Student: The target is the Clp R domain-containing protein from Mycobacterium.

Target sequence: MLSSDGITSRDLAWALTQLGSAAKRALRRAHDEAYHRQNDHISSLHLLLALMAERSDPVVRALQSRTNGLSALTAAVEEAQGPQRTPRFIHLVYAPNAKSIVFHAARRSKAVGSTDTTPAHMWWALSRHPHSRAGALLFHFDQLDYVERLTQKPF

Starting nanobody: QVQLQESGGGLVQAGGSLRLSCAASGNGFRIYYMGWYRQAPGKERELVAGIYTNGKTYYADSVKGRFTISRDNAKNTVYLQMNSLKPEDTAVYYCAVSAVPPSDPSYEAGYWGQGTQVTVSS

Predicted starting complex, target first:
Amino acid sequence: MLSSDGITSRDLAWALTQLGSAAKRALRRAHDEAYHRQNDHISSLHLLLALMAERSDPVVRALQSRTNGLSALTAAVEEAQGPQRTPRFIHLVYAPNAKSIVFHAARRSKAVGSTDTTPAHMWWALSRHPHSRAGALLFHFDQLDYVERLTQKPF
Amino acid sequence: QVQLQESGGGLVQAGGSLRLSCAASGNGFRIYYMGWYRQAPGKERELVAGIYTNGKTYYADSVKGRFTISRDNAKNTVYLQMNSLKPEDTAVYYCAVSAVPPSDPSYEAGYWGQGTQVTVSS
């Protein structure tokens, strides 16, 4: 079980240097989701929505093949984030749980010998945060343990 | 800001029971998750049980069938009933809550108690 306790700005900065291109794309989407809702932080919900948007991702495809695909989960995440709004120019920072997810995704990538952090590592890290808002929604839809099992082995 | 007060730890014989309590207080925060974690000496902190506002519960495999989590929403209090205790349940048990402030629903943070010692003797 992973915790945000003790994750520093320096730890996050290191984790961001480890991102592969697909993970960078996911974080840019998460930033854009927060930006277009006038949120002050990038949260675990923004990360979850951004990861789900990559339709070719193996975890996303596996989730789509269960239950009613991703539509109910996507709707719940969007409702929890709030409405689209005209953007303001502000500097966004990561909320504690989102920071922890990104950091532990990078730690996971090194532990399994990957050259960079991928969306699979981010999905794994997200599944290890049941206390995050994203983890809570995945749990509500009976997907949390499934994502953890899917991501135990490197893709 | 969320303040947590834990109680109920102690020393108990193997096979015995304990009930942990954790009361959360905080002005304006919406608590969506309450849970219990534990840390044994030399080990990483691990999730034991969690409960969401809709009443759904989560248990580590090692405690399923022995531990029961519950909450009293009126008191913002979470309980952990621990039955059939084993020496390997010996750890410091931490209450944790996840909450969002009303001023910024995108800010999500975990809040931790100081911990309460549970010791199960053989």
């Amino acid at each position: 079980m992973l915790s945000s306790d003790g994750i520093t700005s320096r730890d996050l900065a290191w984790a961001l240097t480890q991102l592969g291109s697909a993970a960078k794309r996911a974080l840019r989407r998460a930033h854009d989701e927060a930006y277009h809702r006038q949120n002050d932080h990038i949260s675990s919900l923004h990360l979850l929505l951004a990861l789900m948007a990559e339709r070719s991702d193996p975890v996303v495809r596996a989730l789509q093949s269960r239950t009613n695909g991703l539509s109910a989960l996507t709707a719940a995440v969007e409702e929890a984030q709030g409405p689209q709004r005209t953007p303001r120019f502000i500097h966004l920072v990561y909320a504690p749980n989102a920071k922890s997810i990104v950091f532990h995704a990078a730690r996971r990538s090194k532990a399994v010998g990957s050259t960079d952090t991928t969306p699979a590592h981010m999905w794994w890290a997200l599944s290890r945060h049941p206390h995050s808002r994203a983890g809570a929604l995945l749990f509500h839809f009976d997907q949390l343990d499934y994502v953890e099992r899917l991501t135990q082995k490197p893709f | 800001q969320v303040q947590l007060q834990e109680s109920g730890g102690g020393l108990v014989q193997a096979g015995g029971s304990l009930r942990l309590s954790c009361a959360a207080s905080g002005n304006g925060f919406r608590i969506y998750y309450m849970g219990w974690y534990r840390q044994a000496p030399g080990k990483e902190r691990e999730l034991v049980a969690g409960i969401y506002t809709n009443g759904k519960t989560y248990y580590a495999d090692s405690v399923k069938g022995r531990f029961t989590i519950s909450r009293d929403n009126a008191k913002n209090t979470v309980y952990l009933q621990m039955n059939s205790l084993k020496p390997e349940d010996t750890a410091v048990y931490y209450c944790a809550v996840s909450a969002v402030p009303p001023s910024d629903p995108s800010y999500e943070a975990g809040y931790w108690g100081q911990g309460t010692q549970v010791t199960v003797s053989s």

Tutor: All structures and outcomes here are computed from predictions of the interface, not measured.

Student: Numbering each chain sequentially, what do the binder substitutions p.Tyr52Asp and p.Tyr58Trp do?

Tutor: The pair greatly underperforms the start in silico. Both CDR2 tyrosines originally lie against target Phe139, and Tyr52 also meets target Ala136 and hydrogen-bonds to the Pro130 backbone. The variant has no reliable pose. A charge may suit this nonpolar patch poorly, but neither substitution is isolated.

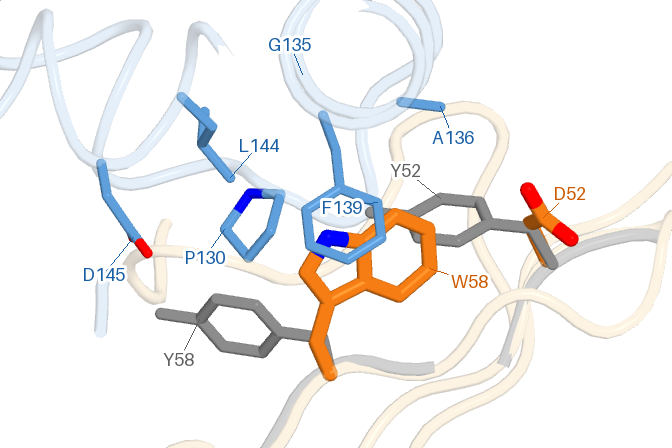
Substitutions p.Tyr52Asp and p.Tyr58Trp on the earlier pose, old side chains gray and new orange, with target residues including Pro130 and Phe139 blue. These views use one predicted model apiece and draw its polar contacts as dashes; a bond that most other predictions lack is treated as absent in the text.

Student: What about p.Arg30Phe with p.Tyr32Asn in CDR1?

Tutor: This also falls far below the start. Binder Arg30 sits near the like-charged target Arg133, while binder Tyr32 rests on target Ser132 and Arg133 and hydrogen-bonds to the His131 and Arg133 backbones. The variant cannot be placed with confidence, so the cause stays open.

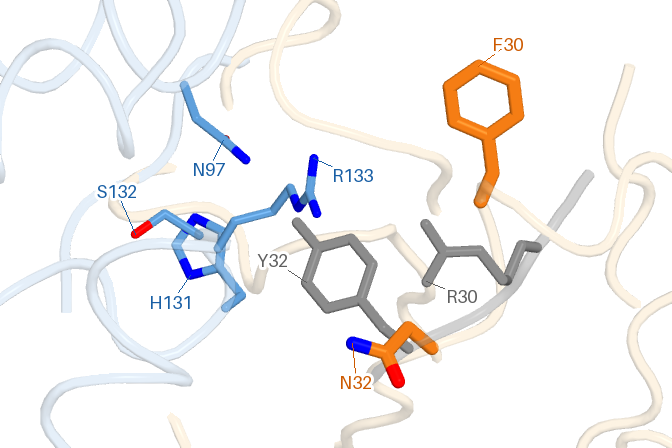
Substitutions p.Arg30Phe and p.Tyr32Asn on the earlier pose, near target His131 and Arg133.

Student: And p.Tyr52Leu with p.Lys56Ile?

Tutor: They underperform the start by a wide margin, again without a dependable pose. In CDR2, Lys56 touches target Phe139, bonds to the His140 backbone and forms a salt bridge with Asp142. Aliphatic replacements can supply neither those polar links nor binder Tyr52's, which may explain the drop.

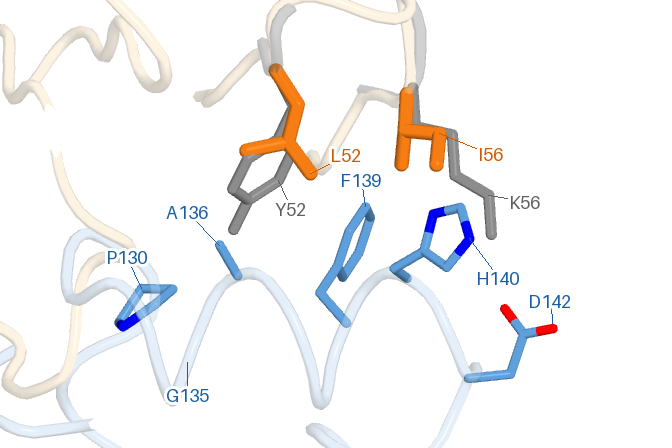
Substitutions p.Tyr52Leu and p.Lys56Ile on the earlier pose, near target Phe139 and Asp142.

Student: How do p.Tyr33Phe and p.Pro102Leu fare?

Tutor: They greatly outperform the start in silico and become the running best. Either ring at CDR1 position 33 lies against target His131, and neither residue at CDR3 position 102 makes a lasting contact. Hydrogen bonds appear from binder Tyr32 to target Asn97 and from binder Lys56 to the target's Phe139 backbone. This round alone cannot divide the credit.

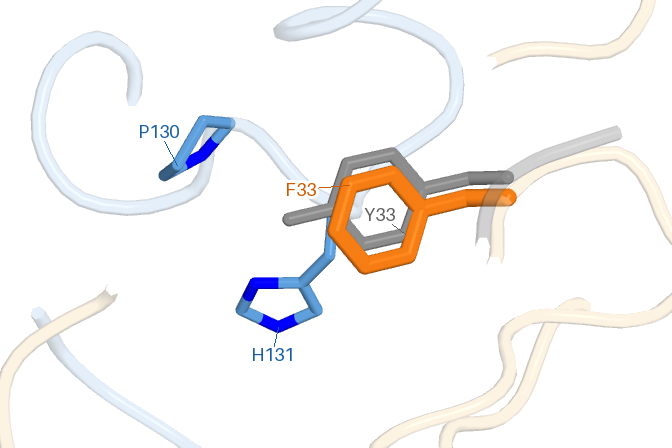
Substitution p.Tyr33Phe beside target Pro130 and His131.

Student: What does adding p.Pro101Arg do?

Tutor: It outperforms the running best and is kept. The CDR3 proline has no stable contact, and arginine only grazes target His41. The backbone of binder Gly110 gains a hydrogen bond to target Asn97, so removing a rigid proline may let the loop settle differently.

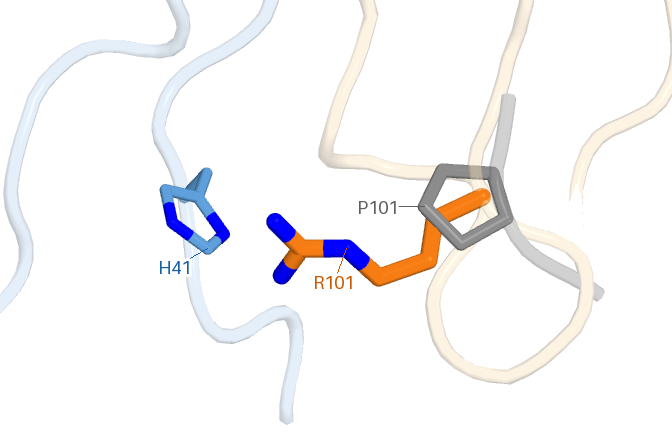
Substitution p.Pro101Arg near target His41.

Student: And p.Tyr52Thr?

Tutor: It underperforms the running best heavily. Threonine scarcely reaches target Ala136 and gives up tyrosine's contacts with target Pro130 and Phe139. Binder Lys56 also trades its bond to the target's His140 backbone for simple packing. Position 52 appears to need tyrosine's reach.

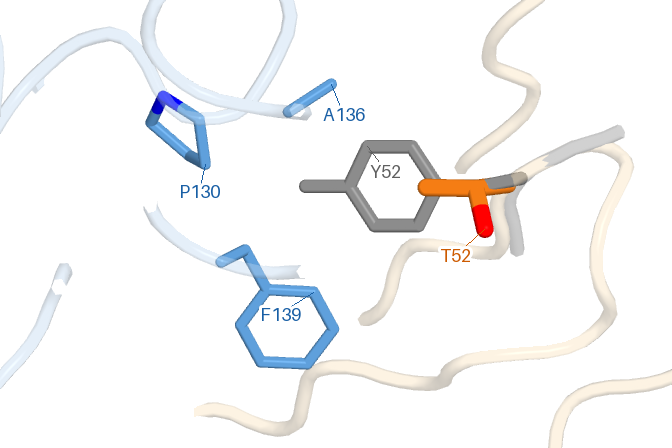
Substitution p.Tyr52Thr with target Pro130, Ala136 and Phe139.

Student: What happens with the reversal p.Phe33Tyr?

Tutor: The design drops far below the running best, which isolates binder Phe33 as important. The ring still meets target His131, but the binder loses hydrogen bonds from Tyr32 to target Asn97 and from Tyr37 to target His131, plus Leu47's contact with target Pro130. Perhaps accommodating the hydroxyl shifts these neighbours.

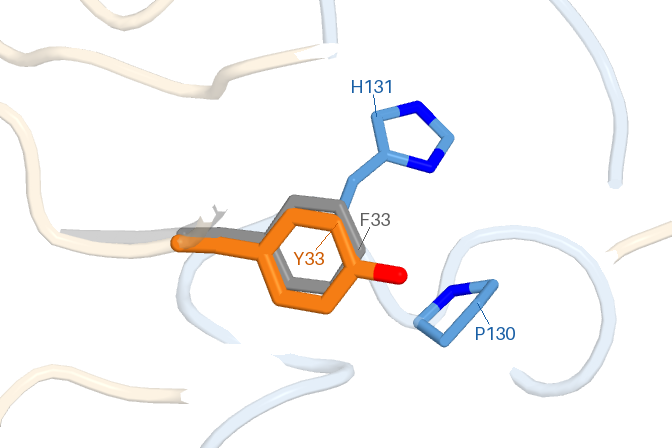
Substitution p.Phe33Tyr beside target Pro130 and His131.

Student: How about p.Asn54Asp with p.Gly110Ser?

Tutor: Together they outperform the running best in silico, and both carry forward. In CDR2, Asp54 only brushes target His140, where asparagine makes a hydrogen bond. In CDR3, Ser110 bonds to target Asn97, as glycine does through its backbone. These contacts do not clearly explain the gain or assign it to either substitution.

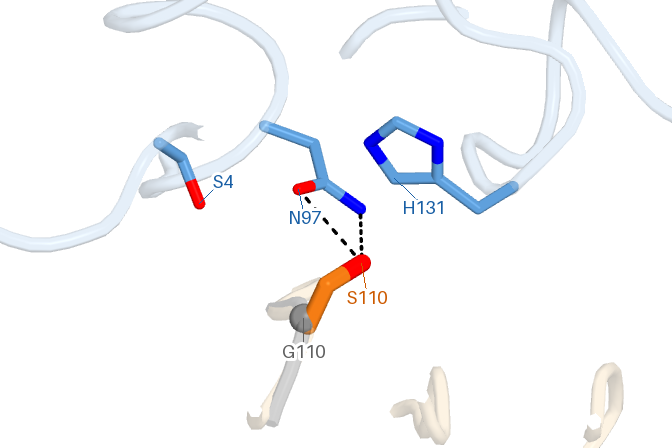
Substitution p.Gly110Ser with target Ser4, Asn97 and His131.

Student: What of p.Tyr32Asp with p.Ser98Thr?

Tutor: The result is about level, so the running best stays. Binder Asp32 gives up tyrosine's hydrogen bonds and hardly reaches target Arg133, while Thr98 in CDR3 keeps serine's bond to the target's His131 backbone. Binder Tyr32 may matter less than its contacts suggest.

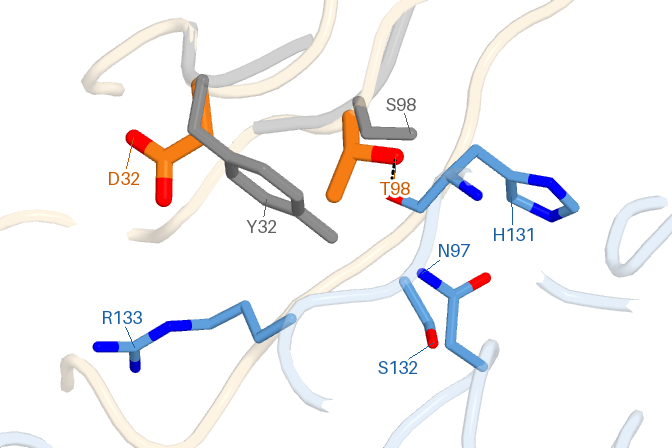
Substitutions p.Tyr32Asp and p.Ser98Thr near target His131 and Arg133.

Student: And p.Ser110Asp?

Tutor: That underperforms the running best. Aspartate contacts and hydrogen-bonds to target His131 instead of Asn97, and binder Tyr32 and Glu108 lose their bonds to that asparagine too. The larger, charged group seems to disturb this polar network.

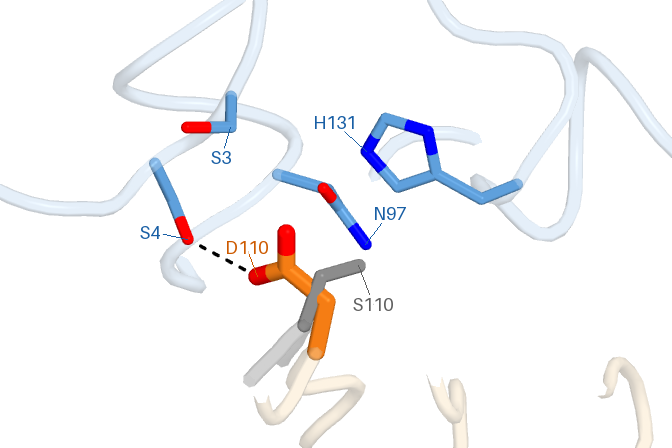
Substitution p.Ser110Asp with target Ser3, Ser4, Asn97 and His131.

Student: What does p.Tyr32Lys do?

Tutor: It roughly ties the running best and is not kept. Lysine loses the tyrosine contacts and brings a positive charge near target Arg133. New hydrogen bonds from binder Ser98 and the Ser110 backbone to target Asn97 may compensate.

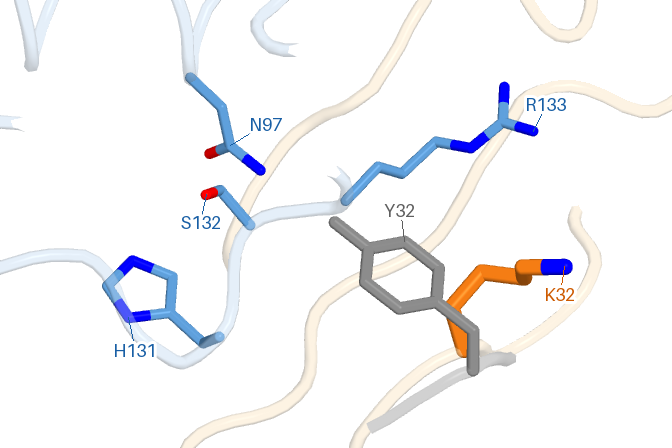
Substitution p.Tyr32Lys near target Asn97 and Arg133.

Student: How does p.Asp104Tyr in CDR3 fare?

Tutor: In silico, it underperforms the running best by a large margin. Aspartate hydrogen-bonds to target His41 and lies against Asp40 despite their like charges. Tyrosine instead engages target Arg85 and the Arg37 backbone, while binder Ser106 loses its hold on target Asn39 and the His41 backbone. The bulky ring probably pulls the loop out of place.

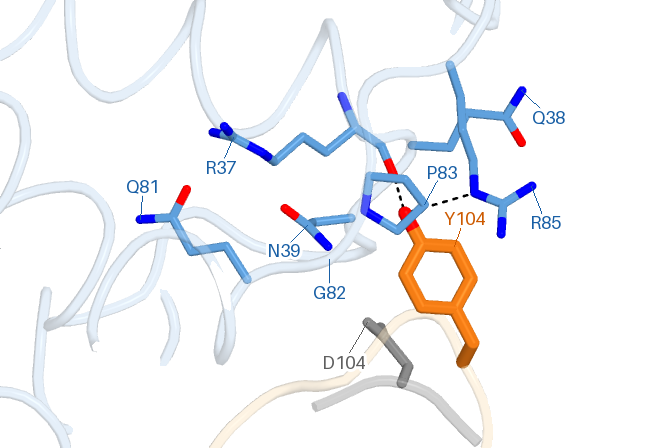
Substitution p.Asp104Tyr, with the old binder laid onto the new pose, near target Arg37 and Arg85.

Student: And p.Tyr32Arg?

Tutor: Performance is essentially unchanged, and the running best stands. Like lysine, arginine sits near target Arg133 without tyrosine's bonds, and the same new links to target Asn97 appear. Position 32 seems to tolerate either charge. That casts suspicion on p.Arg30Phe in the earlier pair, though that design differs and asparagine is untested alone.

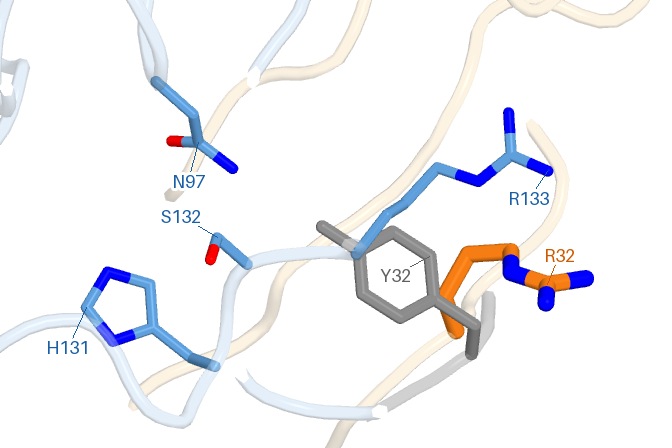
Substitution p.Tyr32Arg near target Asn97 and Arg133.

Student: What about p.Ser106Phe?

Tutor: It comes out about even with the running best and is set aside. This CDR3 serine touches target Asn39 and His41 and bonds to the His41 backbone. Phenylalanine loses the bond but extends onto target Ser43, His46, Ala80 and Gln81. The wider packing may merely offset that loss.

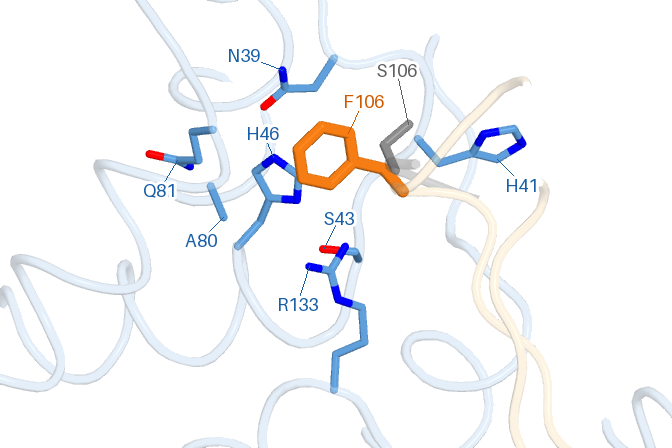
Substitution p.Ser106Phe among target Asn39, His41, His46 and Gln81.

Student: And p.Tyr58Phe with p.Ser110His?

Tutor: This round underperforms the running best. Binder Phe58 still rests on target Phe139, while binder His110 leans on target His131 instead of bonding to Asn97. In the framework, Glu44 loses its salt bridge to target Arg128, and Trp112 its contact with target His131. The resemblance to p.Ser110Asp points toward position 110 without proving it.

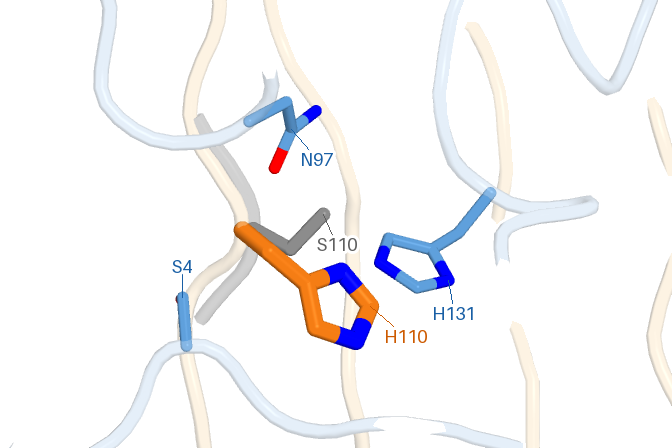
Substitution p.Ser110His with target Ser4, Asn97 and His131.

Student: Which design is best overall?

Tutor: The one carrying p.Tyr33Phe, p.Asn54Asp, p.Pro101Arg, p.Pro102Leu and p.Gly110Ser. It far outperforms the start in silico, with a confidently predicted interface.

Its sequence: QVQLQESGGGLVQAGGSLRLSCAASGNGFRIYFMGWYRQAPGKERELVAGIYTDGKTYYADSVKGRFTISRDNAKNTVYLQMNSLKPEDTAVYYCAVSAVRLSDPSYEASYWGQGTQVTVSS

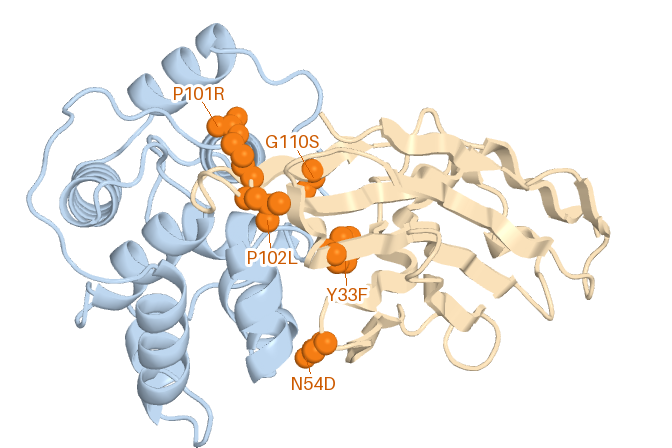
The final complex, target pale blue and binder pale orange, with side chains that differ from the start as orange spheres.

Student: What does this target want from a binder?

Tutor: The predictions favor phenylalanine over tyrosine at binder position 33, against target His131, and tyrosine at 52, spanning target Pro130, Ala136 and Phe139. Binder Lys56 and Tyr58 also cover that phenylalanine, though neither is tested alone. In CDR3, they favor arginine over proline at 101, a compact aspartate at 104 bonding to target His41, and a small, neutral serine at 110 beside target Asn97.

They disfavor shortening binder Tyr52, placing a bulky tyrosine at 104, or using larger side chains at 110 that turn toward target His131. Binder positions 32 and 106 look more forgiving, and extra contacts alone do not ensure better predicted binding.